# Designing a minibinder for Ciona neuronal calcium sensor 1-like protein

Target sequence: MGNQESTQSLSEHEIARLSAETNFTPAEVAQWYKGFKRDCPSGKFTMARFQAIAEGFFPAGDAENFTKFIFNGMDLEEDASLNFESFIKVTSLLARGTKEEKLKWAFHVRDIDHTGFITKEKMQLVEDSVFSMIANHVPLPDDENTAEKRTEKLYNLIEKDQDGKVTVDQFKVGLNQDRDIVNALSLHDTVQ

Starting binder: DDDDDDDKELFINVAEFILSKMEKAEKNSKNGGIARFMKSFFEEEVDEALDEVDDDDDDDDDDELFILISLFILDAFWFLIVVKLISN

This is the structural model for those sequences.
């Protein structure tokens, strides 16, 4: 007997909890849920659905890898889908999260095999996935602005471990734009 | 120098594409309040990024723009797809 078939609505208790855990009011949470349930009646936002929407915007593109990497940065169900709680929390984080929270999310998207480290190769795969998705639908600069060049520049901005791996802390420090106080103090811990 | 101009052009082209699509989704949306919120948020992110770039020829400013573009692109496409999802 399936309890799912007759009853699943978002309770007032769940709405209040999700409002408290996000930057959305209870009314906004309810409105988000109404839209989510209409388009995801199973309660699951699947990678196939995300990819189909993306390829609707970019018919000549291939959004498969972009979809995989974006979902990889999230708390997924066993079938690699998002439930409503995960969906609204990531949307709240990206809309109103702190710079540090957004950098942590950007790290997790790039940590595609969940090792806790980013390599230059992983960075490039994520950049490649964006270029594969947008294809010729967004005017691009000349051929000198490629995923490889962008990856090289980003990777060179970040202090790395001895084997070329990047931790979440190194990623956040290297990409944090508020460096003036550190530079003014001029302390070199790495020369020891 | 040429690489920095290419990065700015890519950012502007992506941002203009996404804003155009969000505007259409907002006008056609049954969830207009949420669509308007997401568009307004995205517009603020774009304006903030462009304001930080237009100041000086400081090398730190060039790196700052590149970092914002690299992080911003992922956020922007999430928002675009989510707005389309809820705008049916």
């Amino acid at each position: 007997m399936g309890n799912q078939e007759s009853t699943q609505s978002l309770s007032e208790h769940e709405i209040a909890r999700l409002s408290a855990e996000t930057n959305f009011t209870p009314a906004e949470v309810a409105q988000w849920y109404k839209g989510f349930k209409r388009d995801c009646p199973s309660g699951k936002f699947t990678m196939a659905r995300f990819q189909a929407i993306a390829e609707g915007f970019f018919p000549a593109g291939d959004a498969e890898n972009f979809t995989k990497f974006i979902f990889n940065g999230m708390d997924l169900e066993e079938d690699a889908s998002l439930n409503f709680e995960s969906f609204i929390k990531v949307t709240s984080l990206l809309a109103r999260g702190t710079k540090e929270e957004k950098l942590k999310w950007a790290f997790h998207v790039r940590d595609i095999d969940h090792t806790g480290f980013i390599t230059k190769e992983k960075m490039q795969l994520v950049e490649d996935s964006v270029f594969s998705m947008i294809a010729n639908h967004v005017p691009l600069p000349d051929d000198e602005n490629t995923a490889e060049k962008r990856t090289e520049k980003l990777y060179n901005l970040i202090e790395k471990d001895q084997d070329g791996k990047v931790t979440v802390d190194q990623f956040k420090v290297g990409l944090n734009q508020d460096r003036d106080i550190v530079n003014a103090l001029s302390l070199h811990d790495t020369v020891q | 120098d040429d690489d920095d101009d290419d990065d700015k052009e890519l950012f502007i082209n992506v941002a203009e594409f996404i804003l155009s699509k969000m505007e259409k989704a907002e006008k056609n949306s049954k969830n207009g309040g949420i669509a308007r919120f997401m568009k307004s948020f995205f517009e603020e992110e774009v304006d903030e990024a462009l304001d930080e770039v237009d100041d000086d020829d400081d090398d730190d400013d060039d790196d700052e723009l590149f970092i914002l573009i690299s992080l911003f692109i992922l956020d922007a496409f999430w928002f675009l797809i989510v707005v389309k999802l809820i705008s049916n």

All structures and binding effects here are computed predictions that would need confirming by experiment.

## 1. D75P

Would the binder be predicted to bind better or worse after D75P?

Result: Far better. In the binder's third helix, Asp75 only grazes the target's Leu94, Lys102 and Trp105, whereas proline rests against Leu94 and Trp105. Removing a charge from these greasy surroundings probably outweighs proline's usual cost in a helix. This variant becomes the parent, the design on which further swaps are made.

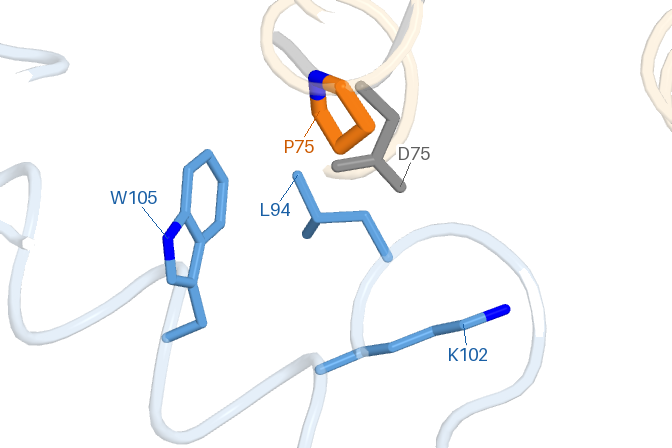
D75P near target Leu94, Lys102 and Trp105, with the old side chain gray, the new one orange and target residues blue. Here and below, any dashes link polar atoms that lie close in one sampled model; the text counts only contacts that most of the models share.

## 2. M38I, L74E, L85F

Claim: the M38I, L74E, L85F variant and the parent are predicted to bind about equally. True or false?

Result: False; it fares far worse, with no reliable binding arrangement. In the parent, Met38 touches target Trp32, Leu74 meets target Phe66, Trp105 and Val109, and Leu85 lies against target Phe45, Ile53 and Phe87. Burying a charge at 74 is a plausible cause, though the other swaps may contribute.

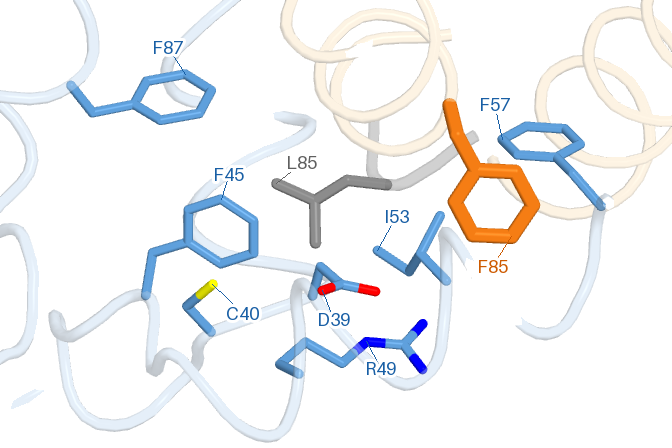
L85F near target Phe45, Ile53 and Phe87.

## 3. E64D, I81V, N88D

Is the E64D, I81V, N88D variant expected to bind less or more avidly than the parent?

Result: Less avidly. The shorter Asp64 loses a salt bridge to target Arg179 and a backbone hydrogen bond to target Gln177. Asp88 loses the backbone hydrogen bond to target Arg38, while Val81 keeps isoleucine's partners with less bulk. Any of these could matter.

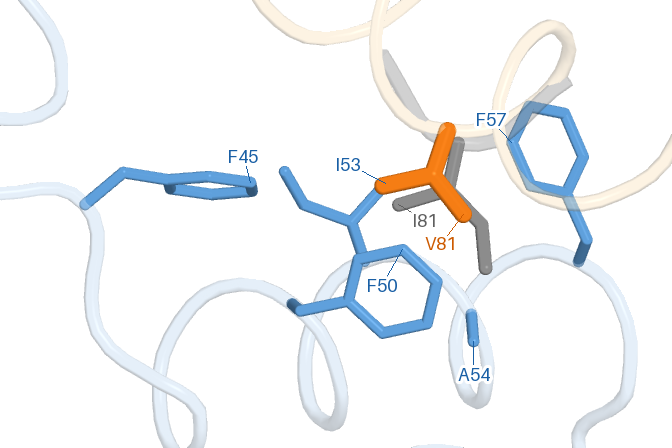
I81V near target Phe50, Ile53 and Ala54.

## 4. F37Y, L74F

Would predicted binding be better or worse after F37Y and L74F?

Result: Worse. Phe37, in the binder's second helix, leans on target Arg96, which tyrosine here only brushes. Phe74 keeps leucine's partners and also reaches target Ile70, Val126 and Val130. The wider contact does not rescue the pair, and neither swap can be blamed alone.

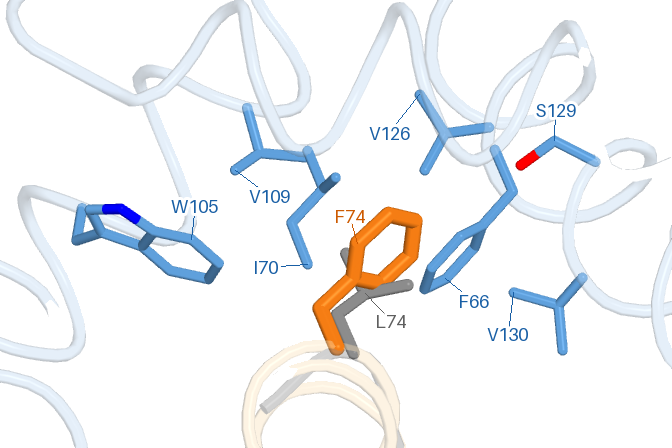
L74F near target Phe66, Ile70, Trp105 and Val130.

## 5. D3Q, E64D, I86D

Claim: the D3Q, E64D, I86D variant should bind about as well as the parent. True or false?

Result: False; it is predicted to bind far worse and finds no convincing placement. Gln3 removes a charge near target Asp143, which ought to be harmless. However, Asp64 shortens the partner of target Arg179, and Asp86 puts a charge where isoleucine covered target Trp32 and Gly35, perhaps the costliest change.

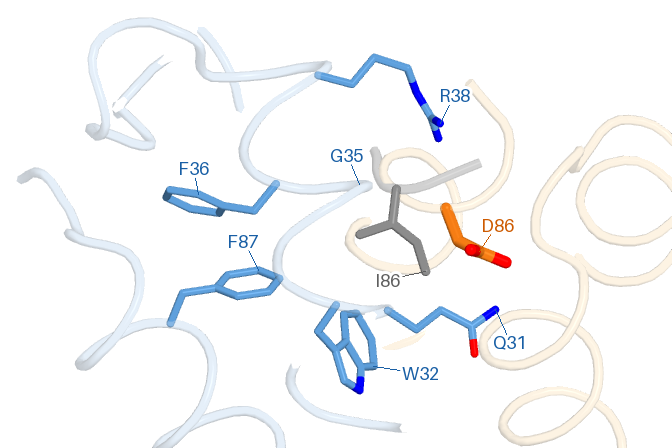
I86D near target Trp32, Gly35 and Arg38.

## 6. I34F, I67V

Is the I34F, I67V variant predicted to bind less or more avidly than the parent?

Result: Less avidly. Phe34 touches target Gln31 and Trp32, as isoleucine did. Ile67 spans target Leu157, Leu175 and Gln177, but valine reaches only Leu175. That thinner packing may hurt, although the two effects are not separated here.

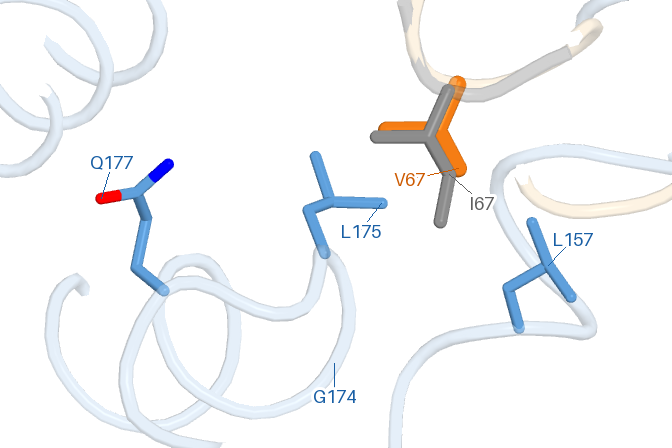
I67V near target Leu157, Leu175 and Gln177.

## 7. M38S, E64F

Would the binder be expected to bind better or worse after M38S and E64F?

Result: Far worse, and the model cannot dock it with confidence. Serine is probably too small and polar to replace Met38 against target Trp32, and phenylalanine cannot form Glu64's salt bridge with target Arg179.

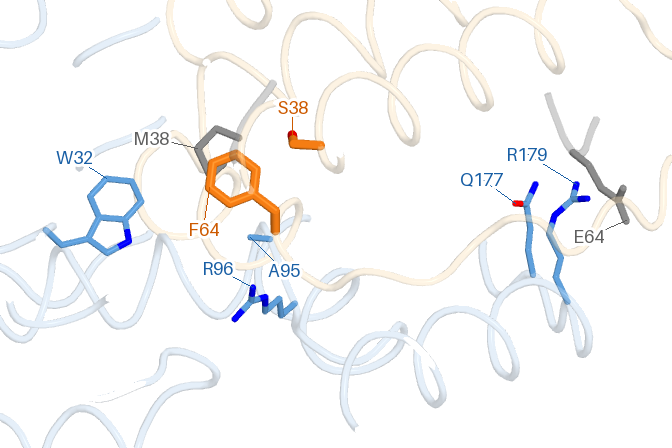
M38S and E64F, laid onto the parent's pose, near target Trp32, Gln177 and Arg179.

## 8. D4N, M38K, L68I

Claim: the D4N, M38K, L68I variant matches the parent in predicted binding. True or false?

Result: False; it is far worse. The binder shifts, Asn4 loses the salt bridge to target Lys153, and Lys38 leaves target Trp32. Ile68 meets target Ile181 and Ala184, where leucine only skimmed Gln177. Each variant replacing Met38 has done badly, suggesting that it matters, though other swaps always came along.

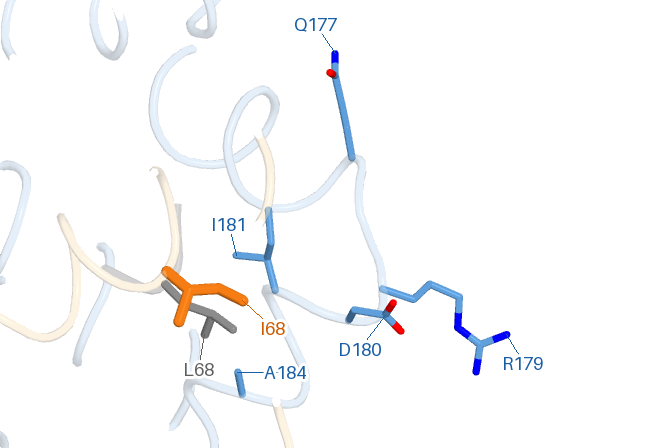
L68I near target Gln177, Ile181 and Ala184.

## 9. F77Y, S87Q

Should the F77Y, S87Q variant bind less or more avidly than the parent?

Result: Far less avidly, by prediction. The binder's Phe77 sits among target Phe58, Phe66, Met133 and Ile134. Tyrosine keeps these neighbors and adds Val130, but brings a hydroxyl into an oily pocket. That seems the likelier problem, since serine and glutamine at 87 both just skim target Arg38.

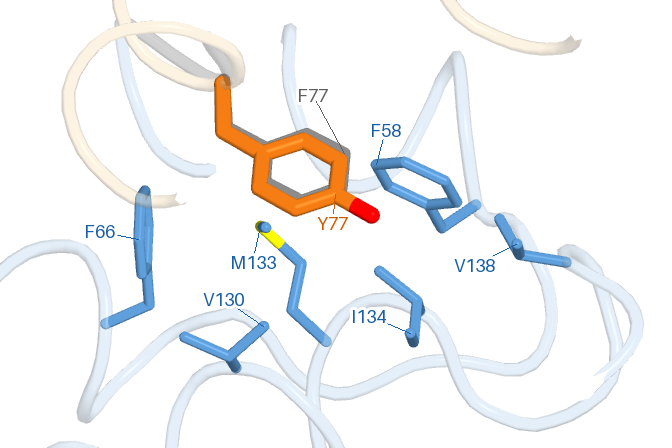
F77Y near target Phe58, Phe66, Met133 and Ile134.

## 10. I34F

Would predicted binding be better or worse after I34F alone?

Result: Worse. Both side chains touch target Gln31 and Trp32, so the local contacts do not explain it. The ring may fit less comfortably, and the binder's first helix loses contacts with target Lys153 and Phe131. This swap could also account for the decline in variant 6.

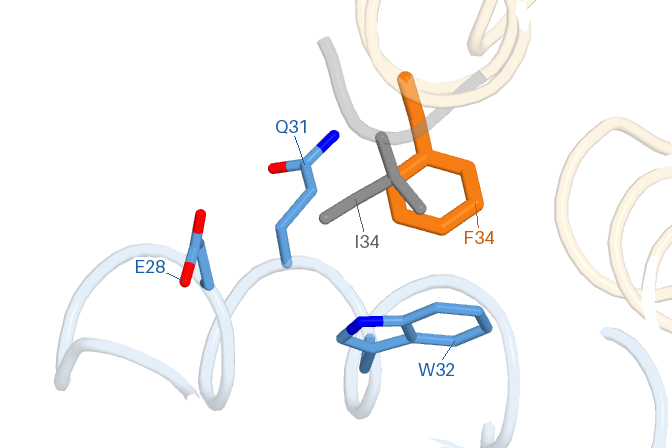
I34F near target Glu28, Gln31 and Trp32.

## 11. L10Y, L68G

Claim: the L10Y, L68G variant and the parent are expected to bind about equally. True or false?

Result: True, about equally, so the parent stays. Tyr10, in the first helix, keeps leucine's contacts with target Phe131 and Arg150 and adds Leu140 and Pro141. Gly68 gives up only a faint touch on target Gln177. Both positions may be tolerant, or their effects may cancel.

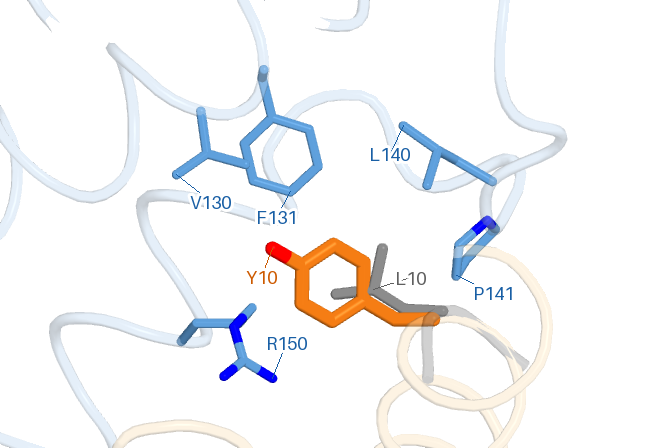
L10Y near target Phe131, Leu140, Pro141 and Arg150.

## 12. F77Y, F79Y

Is the F77Y, F79Y variant modelled as binding less or more avidly than the parent?

Result: Far less avidly, with no trustworthy complex emerging. Both swaps add hydroxyls at nonpolar sites: the pocket around binder position 77, and target Leu94 and Ala95 beside Phe79. A second poor showing strengthens the suspicion against Tyr77 without isolating it.

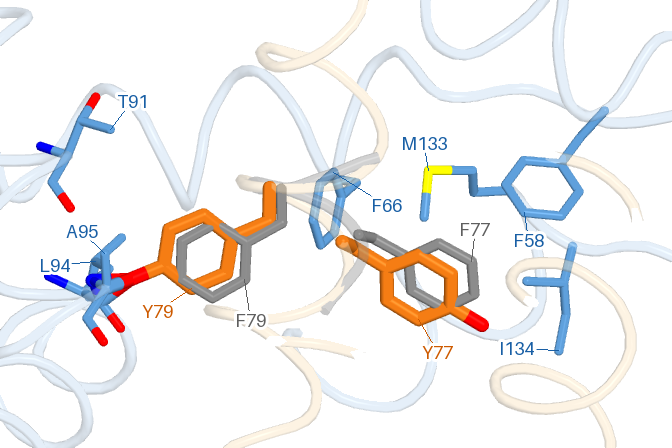
F77Y and F79Y near target Phe58, Phe66, Leu94 and Ala95.

## 13. F37Y, I69V

Would the binder be predicted to bind better or worse after F37Y and I69V?

Result: Better, and this becomes the parent. Tyr37 keeps phenylalanine's contact with target Arg96 and adds a hydrogen bond to it, while Val69, like isoleucine, hardly reaches target Arg150. The bond may explain the gain, but it is absent in variant 4, so tyrosine's value seems to depend on context.

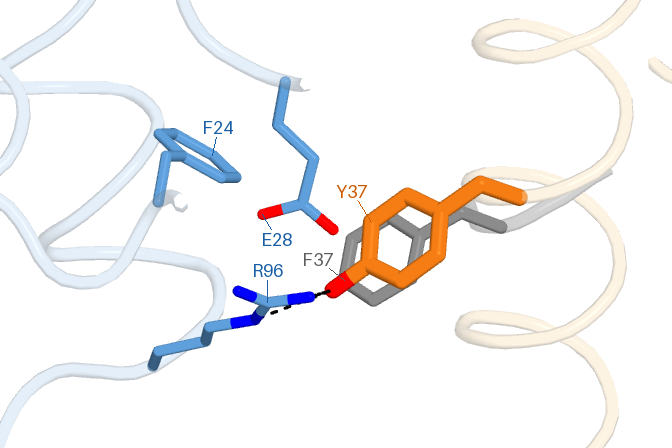
F37Y near target Phe24, Glu28 and Arg96.

## 14. F41M, E45Q, F77I

Claim: the F41M, E45Q, F77I variant and the parent have similar predicted affinity. True or false?

Result: False; the variant does better and becomes the parent. Met41 preserves the contact with target Ala95, and the uncharged Gln45 remains peripheral. Ile77 keeps target Phe66 and Met133 but lets go of Phe58 and Ile134. These contacts give no clear reason for the gain, though position 77 evidently needs no aromatic ring.

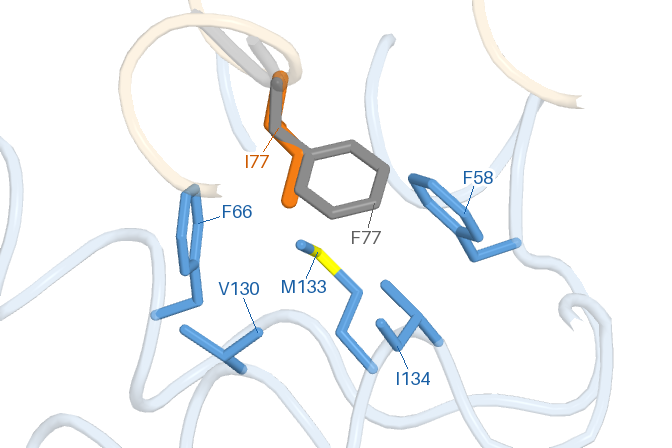
F77I near target Phe58, Phe66, Met133 and Ile134.

## 15. F66E, L74F, I86F

Is the F66E, L74F, I86F variant expected to bind less or more avidly than the parent?

Result: Less avidly. The binder's Glu66 forms salt bridges with target Arg150 and Lys153, but loses phenylalanine's contact with Leu157 and the backbone hydrogen bond to Arg150. Phe74 again spreads further, and Phe86 adds target Phe36 and Phe87. Exposed salt bridges may not repay lost nonpolar cover, or the new rings may crowd the site.

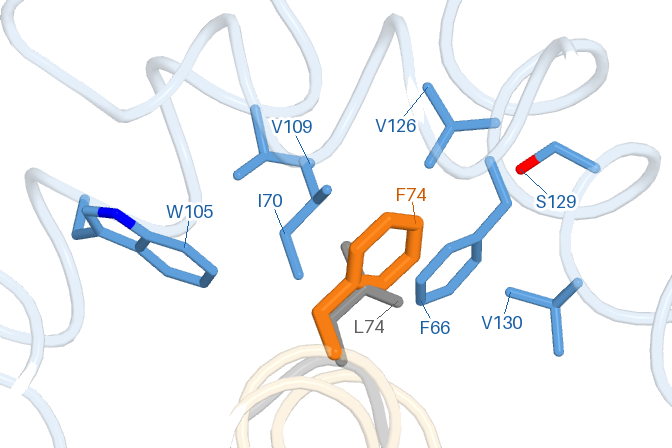
L74F near target Phe66, Ile70, Val126 and Val130.

## 16. V82L

Would predicted binding be better or worse after V82L?

Result: Worse. The binder's Val82 nestles against target Trp32 and Phe87, and leucine keeps both while also reaching Thr91. As this is the only swap, the likely reading is that the space suits the smaller side chain.

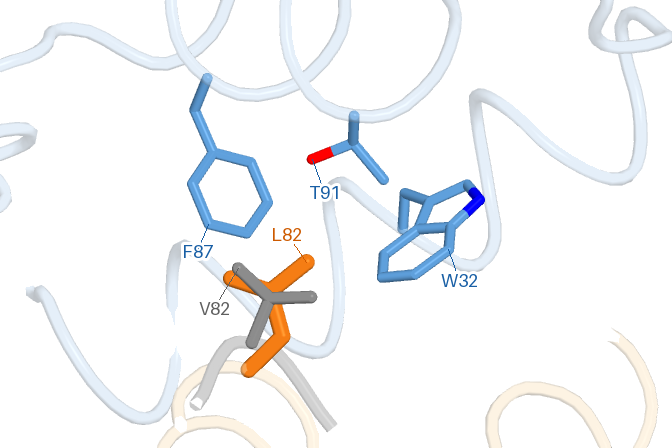
V82L near target Trp32, Phe87 and Thr91.

## 17. D1N, D62E, L74F

Claim: the D1N, D62E, L74F variant and the parent are predicted to bind about equally. True or false?

Result: True, so the parent stays. Binder positions 1 and 62 make no lasting target contact before or after. Phe74 adds target Phe69, Ile70 and Val126 with no net benefit. It therefore looks tolerated in this parent, pointing toward the other swaps in variant 15.

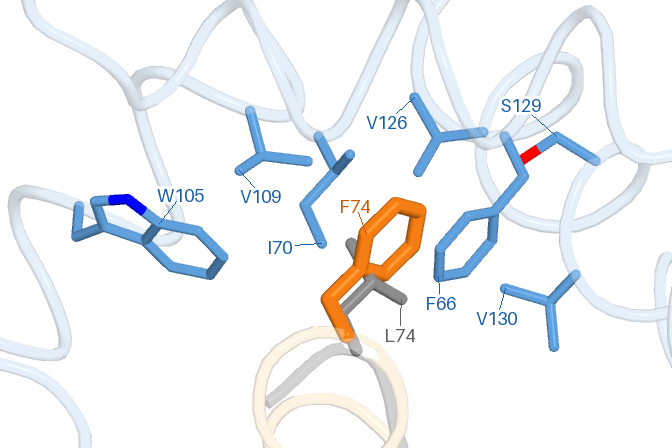
L74F near target Ile70, Trp105, Val109 and Val126.

## What the target wants

The best design is variant 14, which carries F37Y, F41M, E45Q, I69V, D75P and F77I and is predicted to bind far better than the starting binder.

Final sequence: DDDDDDDKELFINVAEFILSKMEKAEKNSKNGGIARYMKSMFEEQVDEALDEVDDDDDDDDDDELFILVSLFILPAIWFLIVVKLISN

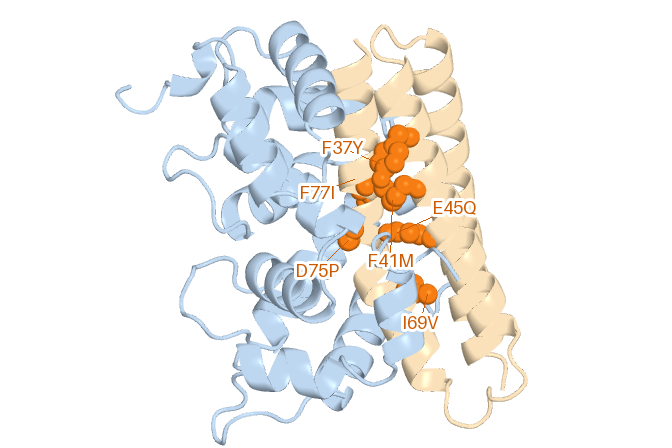
The final complex, with the target pale blue, the binder pale orange and side chains that differ from the start as orange spheres.

The predictions favor a largely nonpolar third helix on the binder. Its Trp78, never swapped, sits among target Phe50, Ile70, Met74 and Leu94 and hydrogen-bonds to Thr91. Around it, the favored design has Phe66, Ile67, Leu74, Phe79, Ile81, Leu85 and Ile86, with a compact valine at 82 and isoleucine at 77. The clearest single gain is proline in place of aspartate at 75.

In the second helix, the predictions favor Ile34 and Met38 against target Trp32, and Tyr37 where it can bond to target Arg96. At the rim, binder Glu64 and Asn88 appear worth keeping, although neither was tested alone.

The predictions argue against extra bulk at binder positions 34 and 82. Less certainly, since those swaps came in groups, they disfavor charges at 38, 66, 74 or 86 and tyrosine at 77. A snug, nonpolar fit appears to count for more than simply touching more of the target.